# Side-chain swaps in a minibinder against a DUF1667 protein

The target was a DUF1667 domain-containing protein from Eubacteriales, possibly one domain of a longer chain. Its site combined an exposed strand, a neighbouring helix and nearby loops.

Target sequence: MNRTFTCIVCPNGCKLNVTASEDNAFIVTGNKCKKGIEFAENEILNPKRMLTTTVKTNFDLMPYLPVRTDNEIPKEKVFEVMSILRKTVIEKNIKVGDIIIENISNTGVNVIATMNTEEKRYG

Starting binder, 79 residues: MNEVLDKLFKFRDKGKIEIGIDPELKKIQVYIIVKDEKLSKKVEKKVKKILKKAVKEKLIKKVEIERFIGGFDEYNYNL

Here is the predicted structure of the unmutated complex.
């Protein structure tokens, strides 16, 4: 593994380089203080990502609604989040930016719509 | 486009994939979530075949496929 980061701990903005050394160790270079090492280690050990997916609706003309998280979530929570969203069904009109689920999986992150349903619900 | 999405979402209903849509970028994100690498590759081939026509017809500009194998026992969907 060879990853680079810009350290955000202080205004120096050190360009950090991380390489794998042994099974569970890695080497950080480019830091000016040991807080840069801790920053790089956290980025490797606690990976996060945005999640873009869909949820079901009960609208015949739009059976699935695009959604995304409004911030990054821990990678280890991705499938818990997907499982919750797979069980979710939208039954009312939704507009872009509406929160579908607040604080999903206790991440502090919301799931929001990225498309309007735009049509009335037909039952 | 609806025929392509219908096929893809029927495949999703079988529990092997999740689908993300980015309307602004005309991008489809497919997550393949199965325990078996051989099955994962079979699913990937089918997904690519379904999406190939939509890409060729310029209905979709970008497709990203992610495969998740072996780490998802609690979150595997029934097949």
């Amino acid at each position: 593994m060879n990853r680079t980061f810009t350290c955000i701990v202080c205004p120096n903005g050190c360009k950090l380089n991380v390489t794998a050394s042994e099974d569970n160790a890695f080497i950080v270079t480019g830091n000016k203080c040991k807080k840069g090492i801790e920053f790089a280690e956290n980025e490797i050990l606690n990976p996060k990502r945005m999640l873009t997916t869909t949820v079901k609706t009960n609208f015949d003309l739009m059976p699935y609604l695009p959604v995304r998280t409004d911030n990054e979530i821990p990678k280890e929570k991705v499938f818990e989040v997907m499982s919750i969203l797979r069980k979710t069904v939208i039954e009312k009109n939704i507009k872009v930016g509406d929160i579908i689920i607040e604080n999903i999986s206790n991440t502090g992150v919301n799931v929001i719509a990225t498309m309007n349903t735009e049509e009335k619900r037909y039952g | 486009m609806n025929e392509v999405l219908d096929k893809l979402f029927k495949f999703r209903d079988k529990g092997k994939i999740e689908i993300g849509i980015d309307p602004e970028l005309k991008k489809i994100q497919v997550y393949i979530i199965v325990k078996d690498e051989k099955l994962s590759k079979k699913v990937e081939k089918k997904v690519k075949k379904i999406l190939k026509k939509a890409v060729k017809e310029k209905l979709i500009k970008k497709v990203e496929i992610e495969r998740f194998i072996g780490g998802f026992d609690e979150y595997n969907y029934n097949l």

The binder's first strand paired with the target strand at Thr54, its first helix lay against the target's Tyr64, and its aromatic loop residues gathered around Phe79 on the target helix. All structures and outcomes here were computed, and none was tested experimentally. Each candidate was compared with the parent sequence, meaning the best design up to that point.

## 1. N78K + L79I

N78K + L79I left computed binding essentially unchanged. These two binder residues, at the end of the chain, made no steady target contact before or after. Elsewhere, binder Arg12 stopped packing against target Arg86 and binder Ile19 lost its backbone hydrogen bond to target Thr53, at no evident cost. The starting sequence remained the parent.

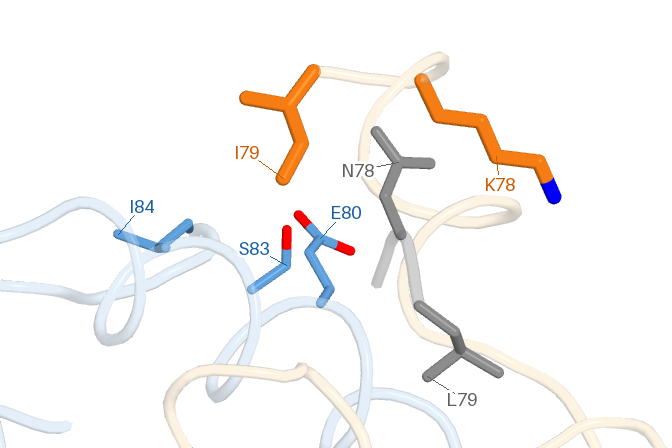
N78K + L79I near target Glu80, Ser83 and Ile84, with the old binder laid onto the new pose, old side chains in gray, new ones in orange and target residues in blue. In every panel, a dashed line is a polar contact in that particular model; the text goes by what most predictions agree on, which may be fewer bonds.

## 2. K14E + E18D

K14E + E18D outperformed the parent sequence in silico. On the binder's first strand, Glu18 had packed against target Met82 and Arg86 and formed a salt bridge with the latter. The shorter Asp18 kept only the Met82 contact and added a hydrogen bond to target Thr53. Position 14, in the first helix, stayed off the target.

Binder Arg12 traded its packing on target Arg86 for hydrogen bonds to Thr54, and binder Pro23 gained contact with target Pro66. A shorter acid may have let the strands settle together, although neither swap was tested alone. Both were carried forward.

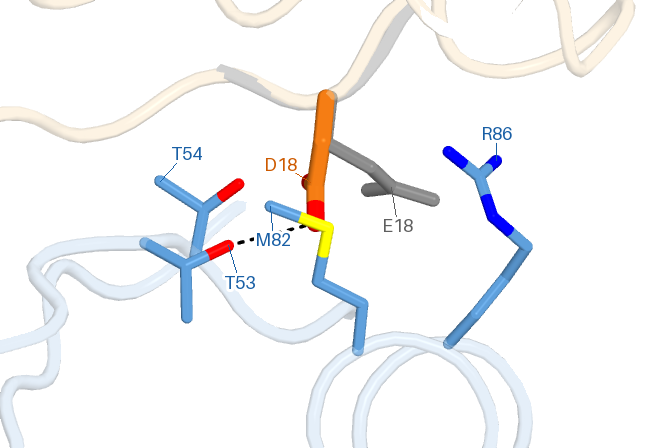
E18D with target Thr53, Thr54, Met82 and Arg86.

## 3. E66Y + F72W

With E66Y + F72W, predicted affinity decreased sharply. Glu66, on the binder's third strand, had formed a salt bridge with target Arg49, whereas the uncharged Tyr66 found no steady partner. In the binder loop, Trp72 extended the old Phe79 contact to target Lys75 and Met82, but binder Phe68 lost target Val78 and binder Pro23 lost target Pro66. The larger ring may have displaced useful packing, compounding the loss of the charge pair.

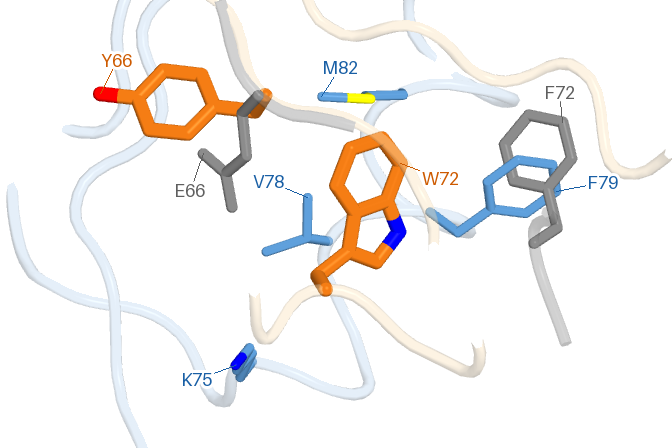
E66Y + F72W with target Lys75, Val78, Phe79 and Met82, the old binder laid onto the new pose.

## 4. I19Y + P23W

I19Y + P23W was far less likely to bind, by the model, and yielded no reliable complex. Binder Ile19 had made backbone hydrogen bonds to target Thr53 and Thr54, while the loop residue Pro23 had rested against target Pro66, Thr114 and Met115. Large rings at either position could have crowded the strand pairing.

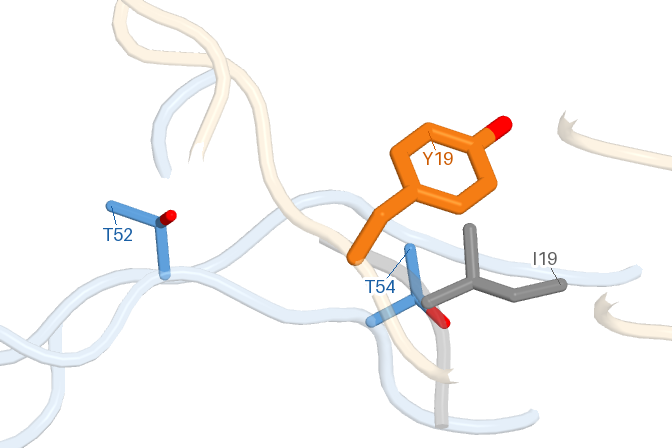
I19Y beside target Thr52 and Thr54.

## 5. L5F + R12D

L5F + R12D underperformed badly in silico, leaving the binder's placement uncertain. In its first helix, Leu5 had no steady target contact, but Arg12 had hydrogen-bonded to target Thr54 and the Arg86 backbone and packed on Tyr64. An acid might seem suited to the nearby target Lys56 and Arg86, yet aspartate probably lacked the reach and hydrogen-bond donors to replace arginine. L5F may also have contributed.

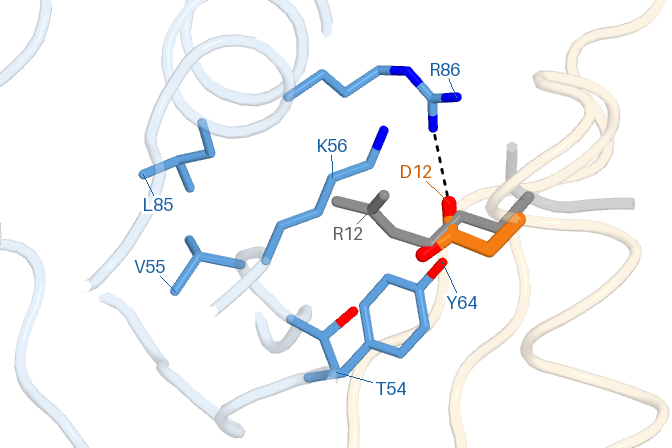
R12D with target Thr54, Lys56, Tyr64 and Arg86.

## 6. D6Q + D13Q

Computed binding went down with D6Q + D13Q. In the parent's first helix, Asp13 had formed a salt bridge with target Lys56 and a hydrogen bond to Tyr64. The neutral Gln13 only grazed target Tyr64 and Arg86. Binder position 6 had no steady contact in either form, making position 13 the likelier cause.

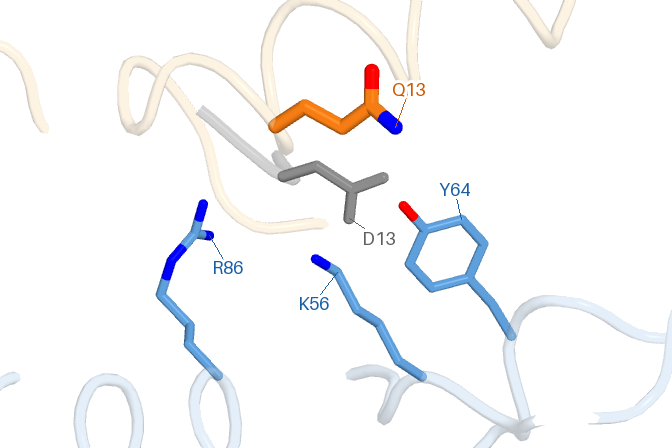
D13Q with target Lys56, Tyr64 and Arg86.

## 7. R12L + D13S

The predicted effect of R12L + D13S was strongly negative, and the binder could not be placed with confidence. These neighbouring helix residues had made polar contacts with target Thr54, Lys56, Tyr64 and Arg86. A leucine side chain cannot hydrogen-bond and serine is short and uncharged, so that network probably came apart.

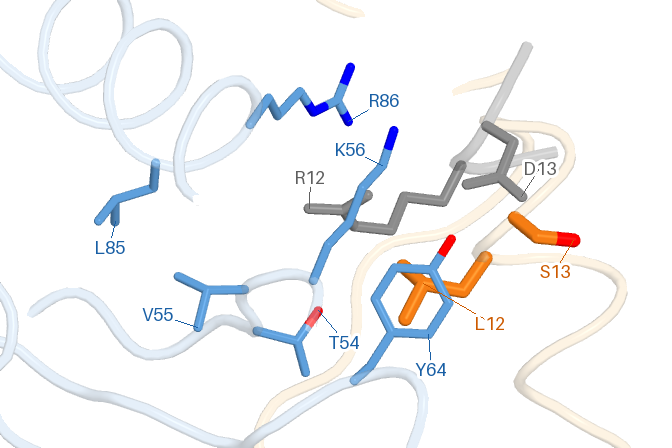
R12L + D13S with target Thr54, Lys56, Tyr64 and Arg86.

## 8. Y31G + F68V

Predicted affinity fell steeply with Y31G + F68V. Tyr31, on the binder's second strand, had packed against target Leu51 and Met82 and hydrogen-bonded to the Thr52 backbone; glycine kept none of this. In the binder loop, Val68 retained target Phe79 but lost Val78. Binder Phe72 gained contact with target Arg49, apparently too little to offset two missing rings on a hydrophobic surface.

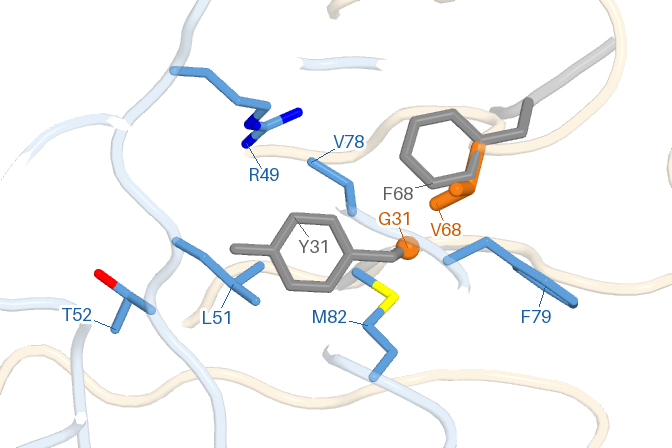
Y31G + F68V with target Leu51, Thr52, Val78, Phe79 and Met82.

## 9. F9L + P23L

F9L + P23L fell far behind the parent sequence in silico, with no dependable binding arrangement. Binder Phe9 had packed from the first helix onto target Tyr64, and binder Pro23 against target Pro66, Thr114 and Met115. Leucine preserved hydrophobicity at both positions, suggesting that the flat ring, the proline's rigidity or both mattered.

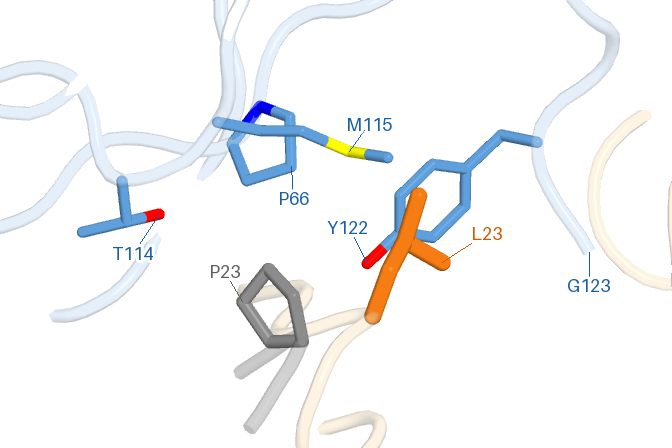
P23L near target Pro66, Thr114 and Met115, with the variant laid onto the earlier design's pose.

## 10. D18Q + E66L

For D18Q + E66L, computed binding dropped heavily and the complex became uncertain. Two acids on the binder's strands were removed together: Asp18, which had contacted target Thr53 and Met82, and Glu66, the salt-bridge partner of target Arg49. As in candidate 3, a neutral residue at position 66 accompanied a large decline, though again alongside another swap.

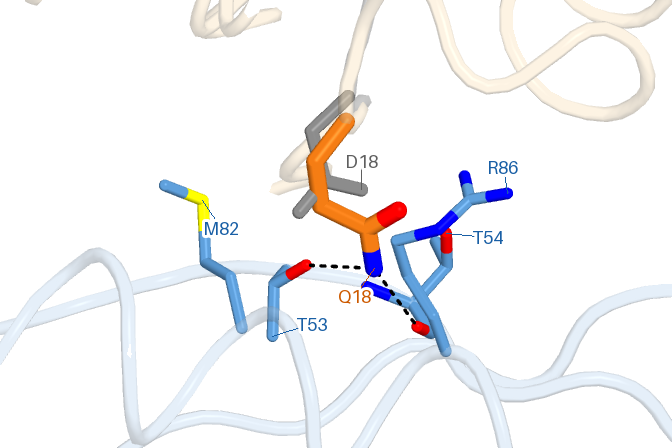
D18Q with target Thr53, Thr54, Met82 and Arg86.

## 11. R67F + L79I

R67F + L79I was less likely to bind, by the model. Neither binder position, on the third strand or at the chain's end, touched the target steadily before or after. Even so, binder Ile19 lost its hydrogen bond to target Thr53 and binder Phe72 left target Phe79. L79I had been tolerated in candidate 1, which cast suspicion on R67F, but the contacts did not reveal a mechanism.

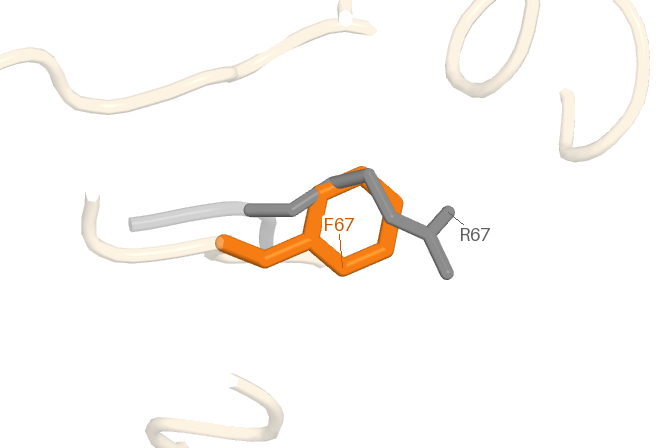
R67F, with no target residue close enough to be drawn.

## 12. D13E + I19K

D13E + I19K had a large negative predicted effect and gave no trustworthy complex. Glutamate kept the charge with which binder Asp13 had engaged target Lys56, but lengthened the side chain. Binder Ile19 had bonded to target Thr53 and Thr54 through its backbone, which lysine could also do in principle. Isoleucine's branched, strand-favouring shape may have held that backbone in place.

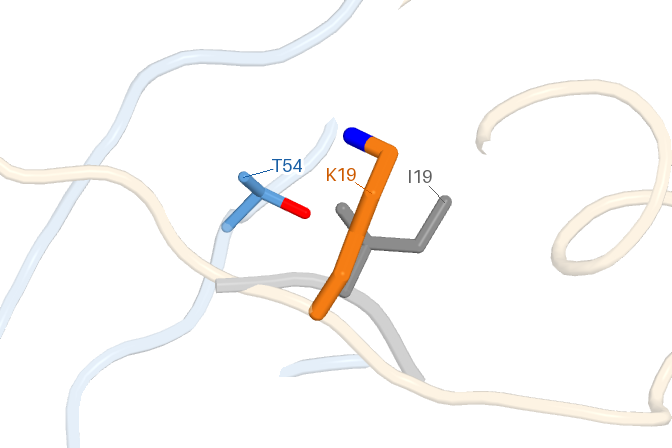
I19K beside target Thr54.

## 13. L5V + Y31F

Predicted affinity decreased greatly with L5V + Y31F, and no convincing pose emerged. Phenylalanine kept the ring that binder Tyr31 had laid against target Leu51 and Met82, but lacked the hydroxyl, its likely link to the Thr52 backbone. Binder Leu5 had no steady target contact, although valine there could have weakened the first helix.

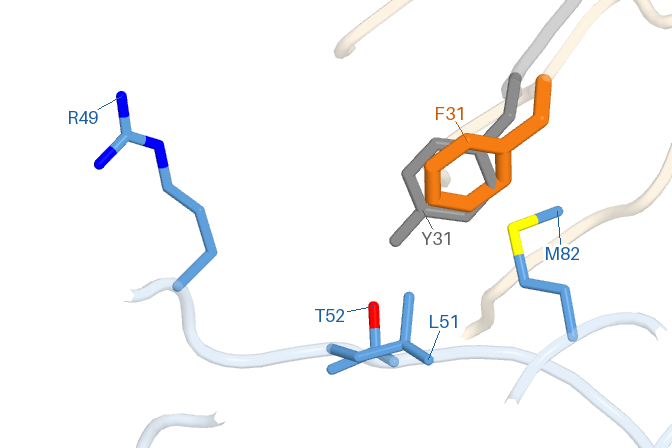
Y31F with target Arg49, Leu51, Thr52 and Met82.

## 14. F9L + Y75H

F9L + Y75H underperformed by a wide margin in silico, and the binder's position was unresolved. Binder Phe9 had packed on target Tyr64, and the loop residue Tyr75 on target Phe79. The smaller, more polar histidine may have suited that hydrophobic patch less well. F9L also appeared in candidate 9, so the loss of its ring was a plausible shared cause.

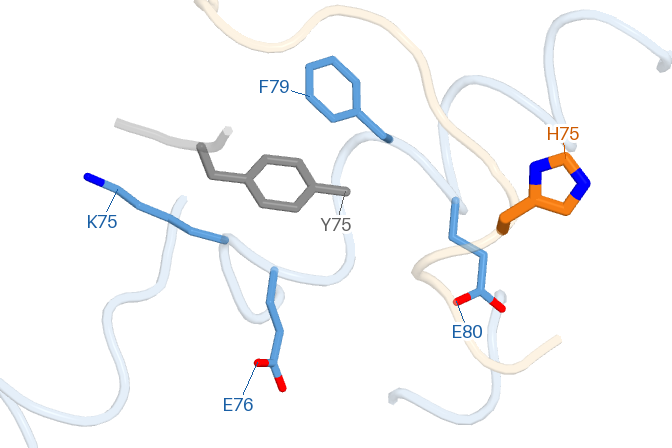
Y75H near target Lys75, Glu76, Phe79 and Glu80, with the variant laid onto the earlier design's pose.

## 15. K16L + N78K

Computed binding went up with K16L + N78K. Neither binder loop position made steady target contact before or after, yet the first helix gained packing: binder Asn2 on target Arg121, Leu5 on Tyr122 and Phe9 on Pro63. Binder Arg12 lost its hydrogen bonds to target Thr54 but moved away from the like-charged Lys56.

N78K had been part of a neutral pair in candidate 1, hinting that K16L mattered more, perhaps by reshaping the turn between helix and strand. That comparison did not isolate it. Both swaps entered the parent sequence.

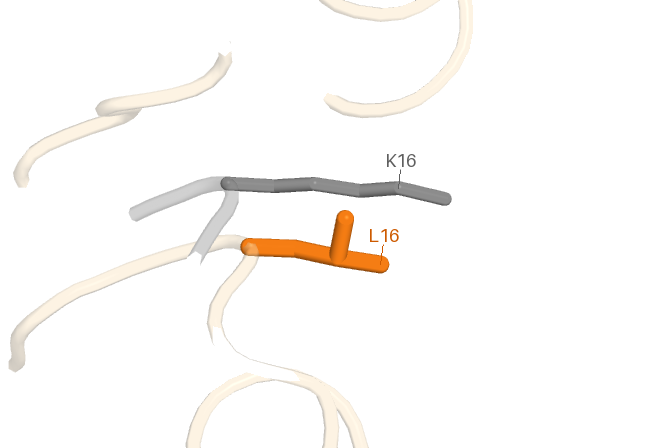
K16L, with no target residue near enough to be shown.

## 16. R12F + D18P

R12F + D18P was much less likely to bind, by the model, which found no reliable placement. In the new parent, binder Arg12 had packed on target Tyr64, while binder Asp18 had touched target Met82 and formed a salt bridge with Arg86. Proline removed that charge and probably distorted the pairing strand, obscuring any effect of phenylalanine.

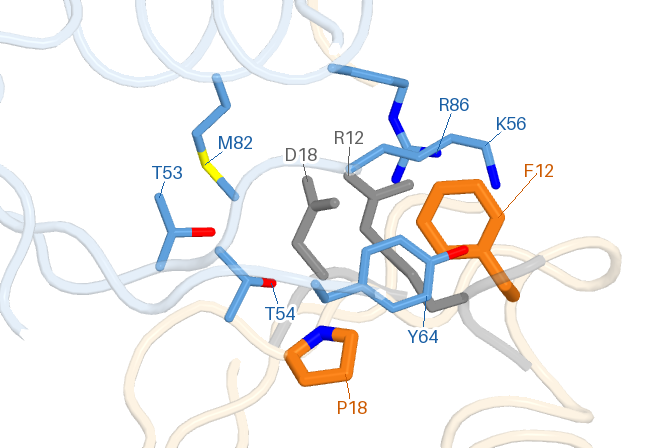
R12F + D18P with target Thr53, Tyr64, Met82 and Arg86, the variant laid onto the earlier design's pose.

## 17. D18N + F72I

D18N + F72I lowered predicted affinity substantially and left the complex in doubt. Asparagine nearly matched binder Asp18 in size but could not form its salt bridge with target Arg86. Isoleucine removed the ring that binder Phe72 had set against target Phe79. Either loss could have been responsible.

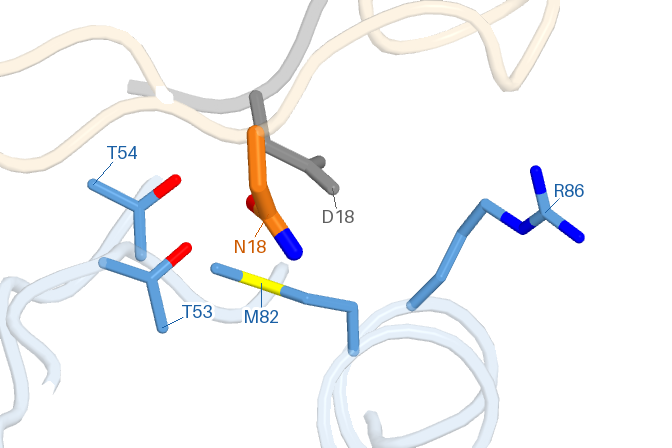
D18N with target Thr53, Thr54, Met82 and Arg86.

## 18. N2E + D18Y

The predicted effect of N2E + D18Y was severely negative, with no well-defined pose. At the start of the binder helix, Asn2 had packed on target Arg121 and hydrogen-bonded to the Tyr122 backbone. Glutamate might complement the arginine but lacks asparagine's side-chain donor. Tyrosine at binder position 18 put neutral bulk beside target Met82 and Arg86, where only acids had fared well.

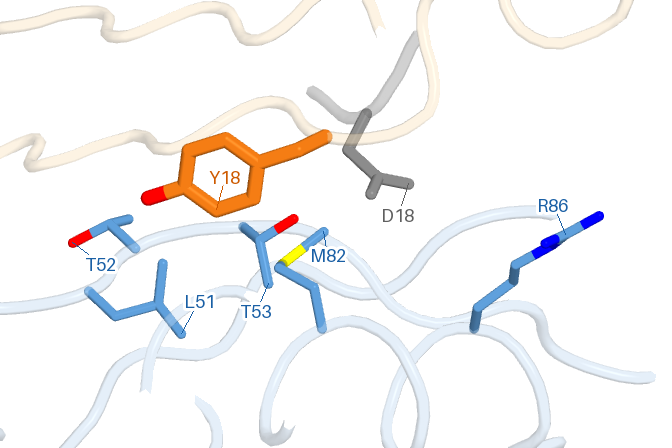
D18Y with target Leu51, Thr52, Thr53, Met82 and Arg86.

## What the predictions favored

Candidate 15 was the best design overall. It carried K14E + K16L + E18D + N78K and far outperformed the starting sequence in silico, with a confidently modelled interface.

Final binder: MNEVLDKLFKFRDEGLIDIGIDPELKKIQVYIIVKDEKLSKKVEKKVKKILKKAVKEKLIKKVEIERFIGGFDEYNYKL

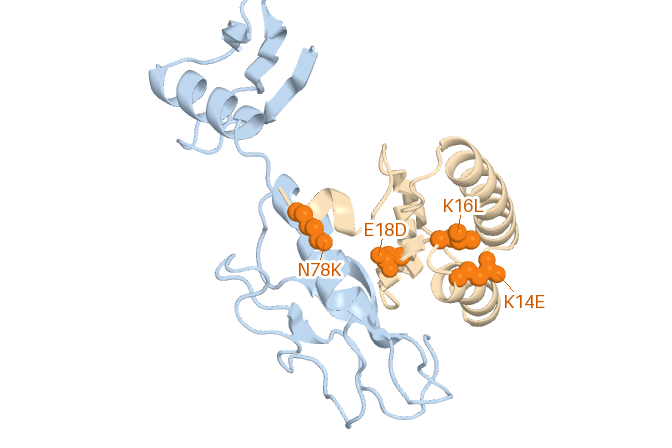
The whole final complex, with the target in pale blue, the binder in pale orange and side chains that differ from the start as orange spheres.

Because swaps came in pairs, preferences at single positions remained inferences. The predictions favored a binder strand paired with target Thr54, with isoleucine at position 19 and an acid, preferably aspartate, at 18 beside target Met82 and Arg86. They also favored binder Glu66 opposite target Arg49, Tyr31 with its hydroxyl near the target's Thr52 backbone, phenylalanines at 68 and 72 against target Phe79, and a compact Pro23 by target Met115.

Along the binder helix, Phe9, Arg12 and Asp13 were preferred around target Tyr64. Asn2, Leu5 and Asp6 extended the final interface to target Arg121 and Tyr122, with Asp6 forming a salt bridge to the arginine.

The predictions argued against neutralizing the interface acids, replacing Arg12, shrinking the aromatic contacts, or adding bulk at binder positions 19, 23 and 72. They left most room for change at binder positions 14, 16 and 78, just outside the contact surface.